Student: An exposed tryptophan sits on a strand of our target, the host attachment protein from Massilia, and our binder is a nanobody modelled against the surface around it.

The target sequence is: MREKRMQTTWVIAADSSRARIFELEQDTSHLLEIEDMVNPEGRQTEREIEANQQHDVEMFSKQLGHYIDKACVEHRFDALTVIAPPKFLGLIRENLSDQSRRAVQEEIPKDIAWFEGHQIEEYLKARPH

The starting binder is: QVQLVESGGGLVQTGDSLRLSCAASGRTSYITSMGWFRQAPGKERELVAAIDLDDGDKYYADFAKGRFTISRDNAKNMLYLRMSSLKPEDTAVYYCAARVELDPGRGGGYKEYWGQGTQVTVSS

Co-folded model of the target and the binder:
Amino acid sequence: MREKRMQTTWVIAADSSRARIFELEQDTSHLLEIEDMVNPEGRQTEREIEANQQHDVEMFSKQLGHYIDKACVEHRFDALTVIAPPKFLGLIRENLSDQSRRAVQEEIPKDIAWFEGHQIEEYLKARPH
Amino acid sequence: QVQLVESGGGLVQTGDSLRLSCAASGRTSYITSMGWFRQAPGKERELVAAIDLDDGDKYYADFAKGRFTISRDNAKNMLYLRMSSLKPEDTAVYYCAARVELDPGRGGGYKEYWGQGTQVTVSS
Repeated sequence: MREKRMQTTWVIAADSSRARIFELEQDTSHLLEIEDMVNPEGRQTEREIEANQQHDVEMFSKQLGHYIDKACVEHRFDALTVIAPPKFLGLIRENLSDQSRRAVQEEIPKDIAWFEGHQIEEYLKARPH
Repeated sequence: QVQLVESGGGLVQTGDSLRLSCAASGRTSYITSMGWFRQAPGKERELVAAIDLDDGDKYYADFAKGRFTISRDNAKNMLYLRMSSLKPEDTAVYYCAARVELDPGRGGGYKEYWGQGTQVTVSS
């Protein structure tokens, strides 16, 4: 027996160094941060990056994709908005299951994961629909 | 390897205007966005304004709308923040920041570079 619920939307603001995952409150349009995933390789100094030749960005996009796919199977969201720089947005898309991809309602090719959470919220509220 | 140097801060009175400048040098061709952030004592750093260098799209925090203007001079690699109608609550260290794509051909990472900051103090 299933109660009618409002649709649960997740907003993901990500880049190659960090993924911020929020649940959108339907009544207020506030973002409630539920995950802050950090890519340790993406926070390296320039010297450390020069010494490291691995493709850590692709590994991080796979990690994020697996997290999203698991959450999708567990029914933790019904819809996704994904915000990322264009290249990383493409990597996220490639690493999502078909089920997760179908949940994506909007993709925003912007580099804003470095903003504070309330300012990501301000950004989303100010956009044209 | 991007260096950012802010200037233009100082002590001013409520209602005054200031223009902050940020000079970018080094590997500036890979900068994808720039912005101004501020941090008051005991508060978290917050975005003031940002500009996307690919399409020129600008973002302003709610507190900055109508009072602050971000602009860029591509030829000089300069970022500006013109602040008007300053209030005591605008008192903070203002930081210039840049996002850089570090290896675009290999799907490389993004790195944030930050200036040392410039103090803006607005007296009553």

How should I read the designs?

Tutor: Structures and binding outcomes alike are computed predictions, not measurements. Each design is compared with its parent, the best so far. Numbering runs sequentially along each chain, without an antibody scheme.

Student: Binder Asp57, in CDR2, forms a salt bridge with target Lys110. Is the D57K variant a weaker or stronger partner?

Tutor: Weaker, the prediction says, so the parent stays. No reliable binding arrangement emerges, plausibly because the swap turns attraction to Lys110 into repulsion.

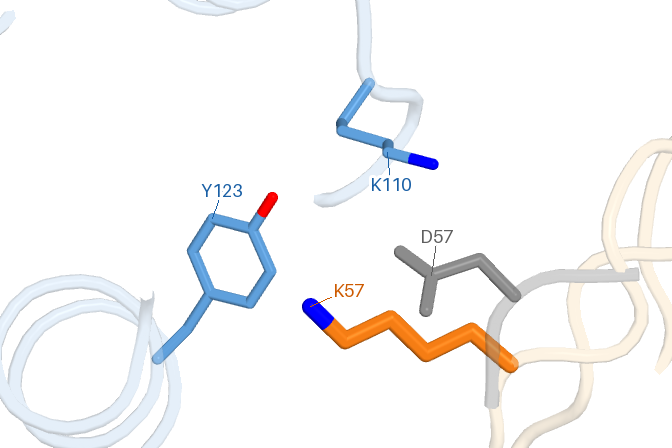
D57K near target Lys110 and Tyr123, with the old side chain gray, the new one orange and target residues blue. These views use one predicted model apiece and draw its polar contacts as dashes; only those that persist from model to model count as bonds in the text.

Student: In the binder's CDR3, Arg106 has no lasting contact, while Glu112 rests against target Trp114. How do R106S and E112Y together alter the interaction?

Tutor: It is predicted to be greatly diminished, and the complex cannot be placed with confidence. Tyrosine may fit poorly beside the tryptophan, but neither swap can be blamed alone.

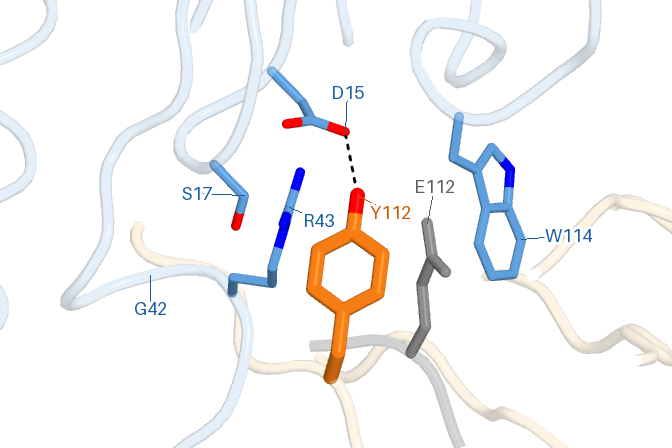
E112Y with target Asp15, Ser17, Arg43 and Trp114.

Student: Binder Asp103 has no steady partner. Binder Tyr110 lies against target Pro85, its backbone hydrogen-bonding to Ser16 and Ser17. What affinity change is expected from D103K with Y110I?

Tutor: A predicted increase, and both carry forward. Ile110 keeps the backbone bonds, which need no aromatic ring, while Lys103 grazes target Gln53. Binder Pro104 loses its backbone bond to target Lys87. These contacts don't explain the gain or assign it to either swap.

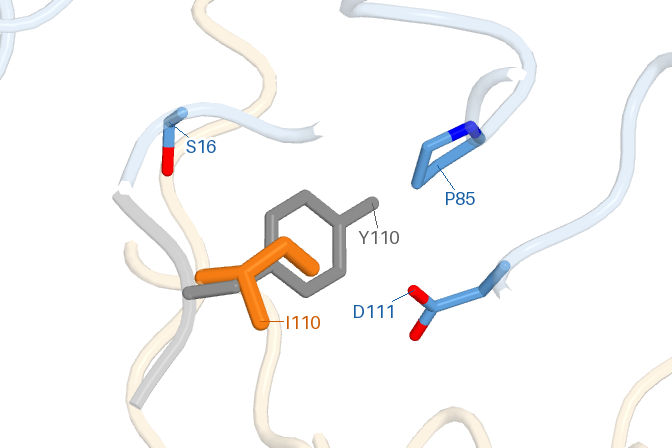
Y110I with target Ser16, Pro85 and Asp111.

Student: Binder Glu101, in CDR3, forms a salt bridge with target Lys87. Does E101W make a weaker or stronger partner?

Tutor: Weaker, as modelled. Tryptophan still lies against the lysine, but that contact probably cannot repay the lost charge pairing.

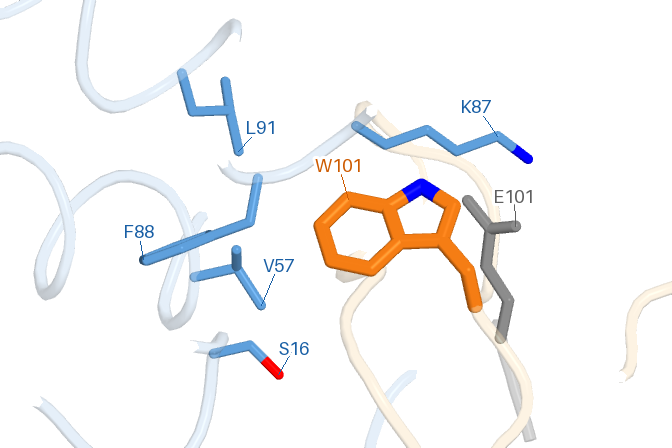
E101W with target Val57, Lys87, Phe88 and Leu91.

Student: Nearby, binder Arg99 bridges to target Asp15 and Asp111 and leans on Trp114. What does R99S do to the interaction?

Tutor: It leaves predicted binding about the same, so arginine stays. Serine only brushes Asp111 and Trp114, and the bridges vanish. Perhaps they earn little more than the cost of stripping water from those charges.

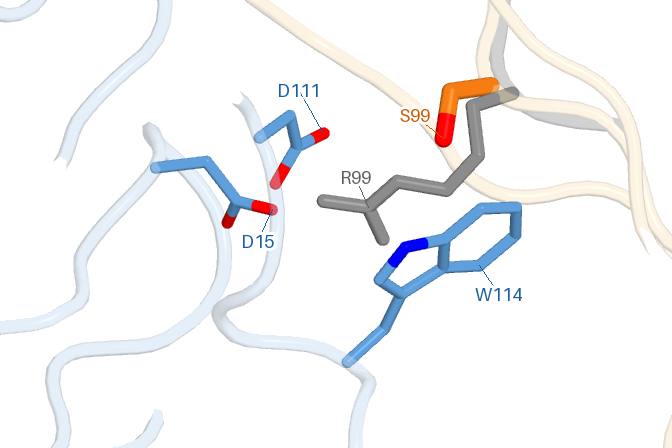
R99S with target Asp15, Asp111 and Trp114.

Student: Binder Arg106 now just reaches target Lys87. What is the expected affinity change for R106T?

Tutor: A computed increase, making this the parent. Threonine settles against target Gln54, while binder Gln1 and Tyr113 gain contact with target Glu46. A short, neutral side chain may suit this spot better than a long positive one near a lysine.

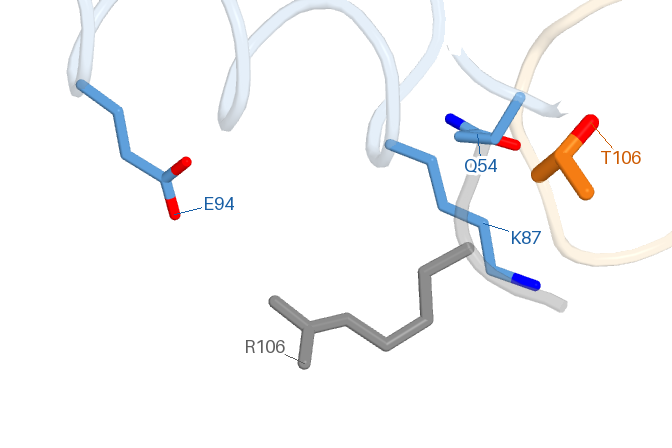
R106T with target Gln54, Lys87 and Glu94.

Student: Binder Ser33, in CDR1, hardly reaches target Asp111 and Trp114. Is S33M weaker or stronger?

Tutor: Stronger, by prediction, and it is kept. Methionine presses against both residues and target Phe115, and binder Phe37 also gains contact with Phe115. The longer, flexible hydrophobic chain likely fills space that serine leaves beside the rings.

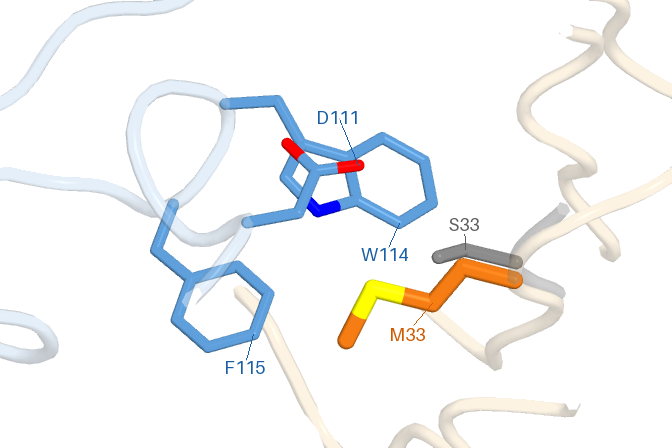
S33M with target Asp111, Trp114 and Phe115.

Student: Binder Gly109, in CDR3, skims target Ser16, Glu41, Ile49 and Val57. How does G109I alter the interaction?

Tutor: The modelled strength is essentially unaltered, so glycine remains. Isoleucine nestles against target Gln53, Gln54 and Val57, but binder Met33 and Ala50 lose target Phe115, and binder Arg27 loses its bridge to target Glu50. Gains and losses may cancel.

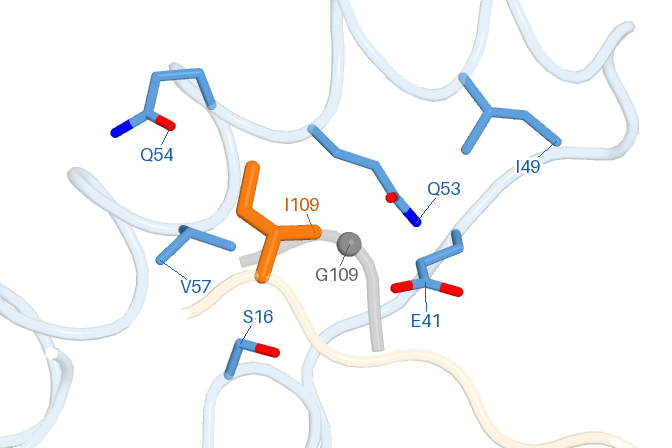
G109I with target Ile49, Gln53, Gln54 and Val57.

Student: In this parent, binder Lys103 bridges to target Glu41 and hydrogen-bonds to the backbone of Ile49, Asn52 and Gln53. What affinity change should we expect from the reversal, K103D?

Tutor: A predicted increase, giving a new parent. Aspartate gives up those bonds and sits near negative target Glu50, so its own contacts offer no explanation. However, binder Glu101 regains its bridge to target Lys87, and binder Ile110 engages target Ser16 and Pro85. CDR3 may sit better as a whole.

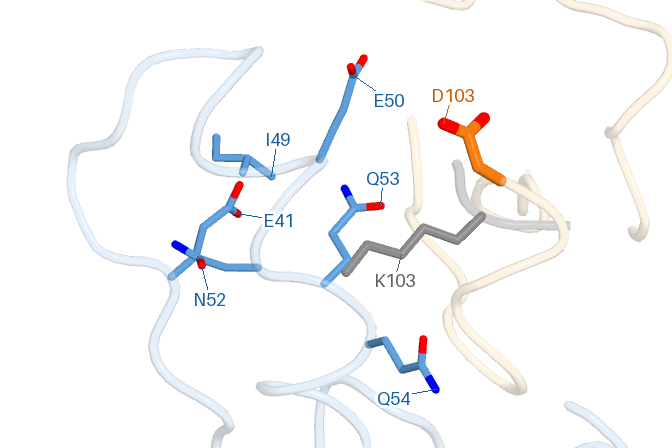
K103D with target Glu41, Ile49, Glu50, Asn52 and Gln53.

Student: Next door, binder Leu102 rests on target Gln53. Is L102H a weaker or stronger partner?

Tutor: Weaker, in the prediction. Histidine scarcely meets Gln53, and binder Glu112 loses a salt bridge to target Arg18. Leucine's branched, nonpolar shape probably fits better than a flat polar ring.

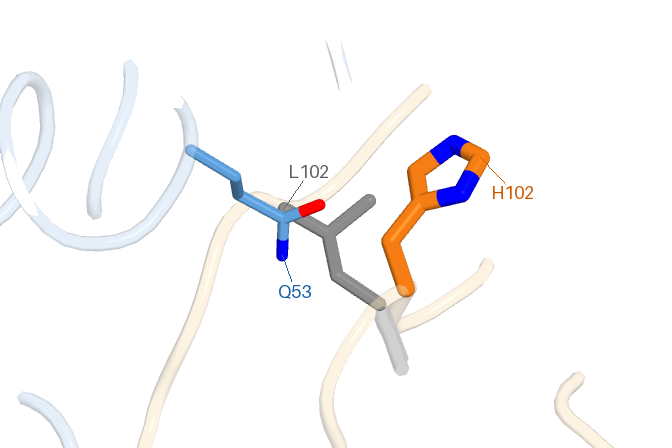
L102H with target Gln53.

Student: Binder Lys111, in CDR3, has no persistent contact. How does K111Q affect the interaction?

Tutor: Predicted binding hardly changes, and the parent stands. Glutamine only grazes target Gly42, Gln44 and Ile49, presumably too lightly to matter.

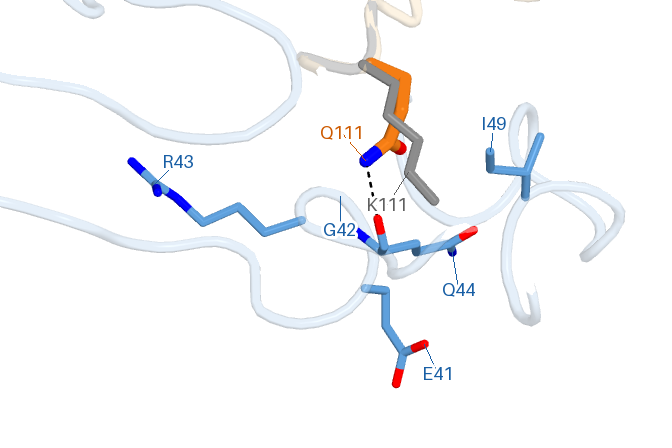
K111Q with target Gly42, Gln44 and Ile49.

Student: Binder Thr32, in CDR1, likewise lacks a steady partner. What affinity change is expected for T32N with K111L?

Tutor: A computed decrease. Asn32 stays unengaged, Leu111 meets target Glu46 and Ile49, and the bridge to target Arg18 disappears. Leucine may sit poorly against an acid, or asparagine may disturb CDR1; the pair cannot be separated.

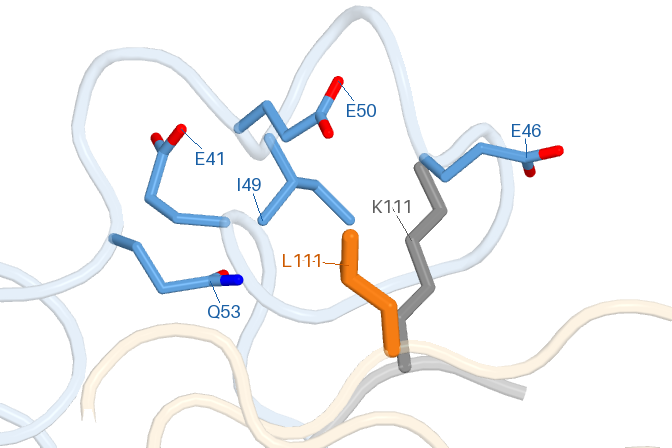
K111L with target Glu41, Glu46, Ile49 and Glu50.

Student: Binder Tyr59, in CDR2, lies against target Ile112, Phe115 and Tyr123. Is Y59M weaker or stronger?

Tutor: Apparently neither, as modelled, so tyrosine stays. Methionine loses Ile112 but keeps both aromatic neighbours, suggesting that hydrophobic bulk is enough here.

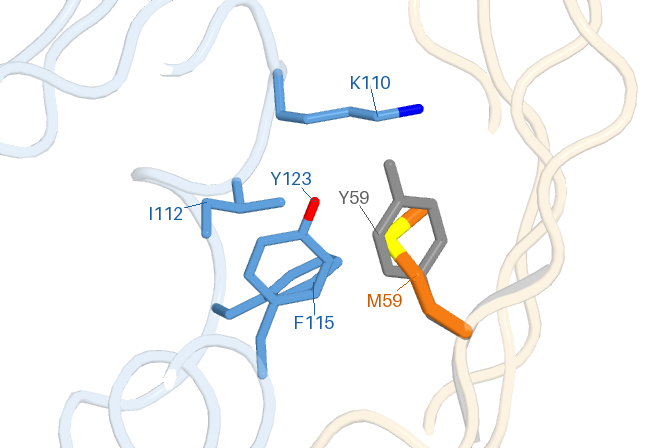
Y59M with target Ile112, Phe115 and Tyr123.

Student: With binder Tyr59 on that patch and Thr106 against target Gln54, how do Y59F and T106Q alter the interaction?

Tutor: They leave it much the same in the prediction, and neither is kept. Phe59 contacts target Phe115, Glu122 and Tyr123, and Gln106 still meets Gln54. Unless the effects cancel, neither the tyrosine hydroxyl nor threonine's exact shape seems essential.

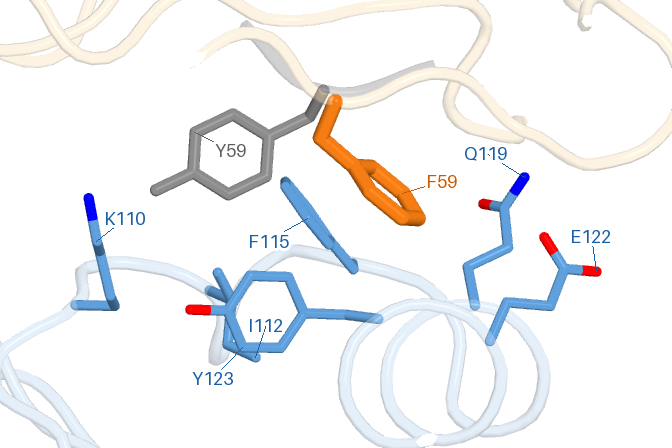
Y59F with target Ile112, Phe115, Glu122 and Tyr123.

Student: Binder Gly105, in CDR3, makes no regular contact. What is the expected affinity change for G105D?

Tutor: A predicted decrease. Aspartate finds no partner either, while binder Glu112 leaves target Arg18 and meets target Trp114. The loop may need glycine's backbone freedom.

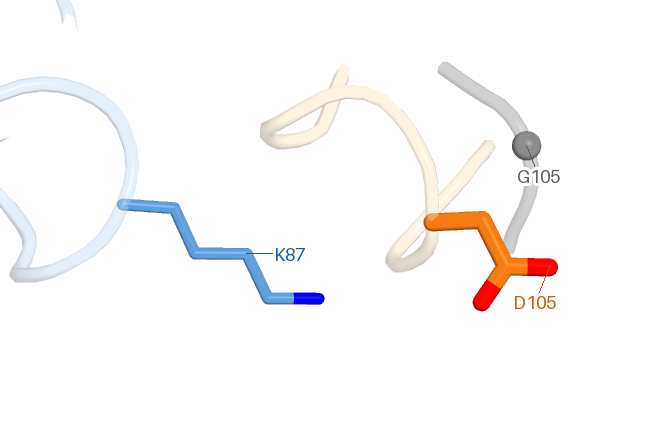
G105D with target Lys87.

Student: Which design is best overall?

Tutor: The one carrying S33M, R106T and Y110I, with position 103 back to aspartate. It is predicted to bind far better than the start, with a confidently modelled interface.

Its sequence is: QVQLVESGGGLVQTGDSLRLSCAASGRTSYITMMGWFRQAPGKERELVAAIDLDDGDKYYADFAKGRFTISRDNAKNMLYLRMSSLKPEDTAVYYCAARVELDPGTGGGIKEYWGQGTQVTVSS

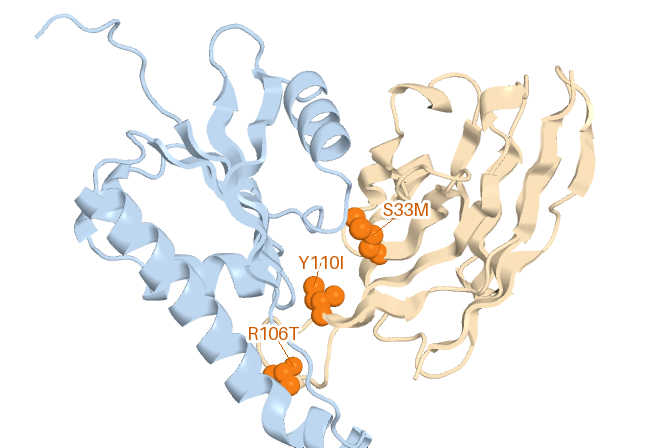
The final complex, with the target pale blue, the binder pale orange and side chains differing from the start as orange spheres.

Student: What does this target want from a binder?

Tutor: The predictions favor hydrophobic cover over target Trp114, Phe115 and Tyr123. The binder supplies it through Met33, Phe37, Leu47, Ala97, its own Trp114 and position 59, where tyrosine, methionine and apparently phenylalanine serve.

They also favor acids facing the target's lysines: binder Asp55 and Asp57 at Lys110, and Glu101 at Lys87. Not every salt bridge counts equally, though, since binder Arg99 is replaceable. The bridge from binder Glu112 to target Arg18 vanishes in several poorer designs but also in a neutral one, so its importance is uncertain.

Within CDR3, they favor leucine at 102 and a neutral residue such as threonine at 106, against target Gln53 and Gln54, with glycine at 105 and the backbone of 110 bonded to target Ser16. They argue against a positive charge at binder position 57, tryptophan at 101, histidine at 102 and aspartate at 105, and against the pairs R106S with E112Y and T32N with K111L.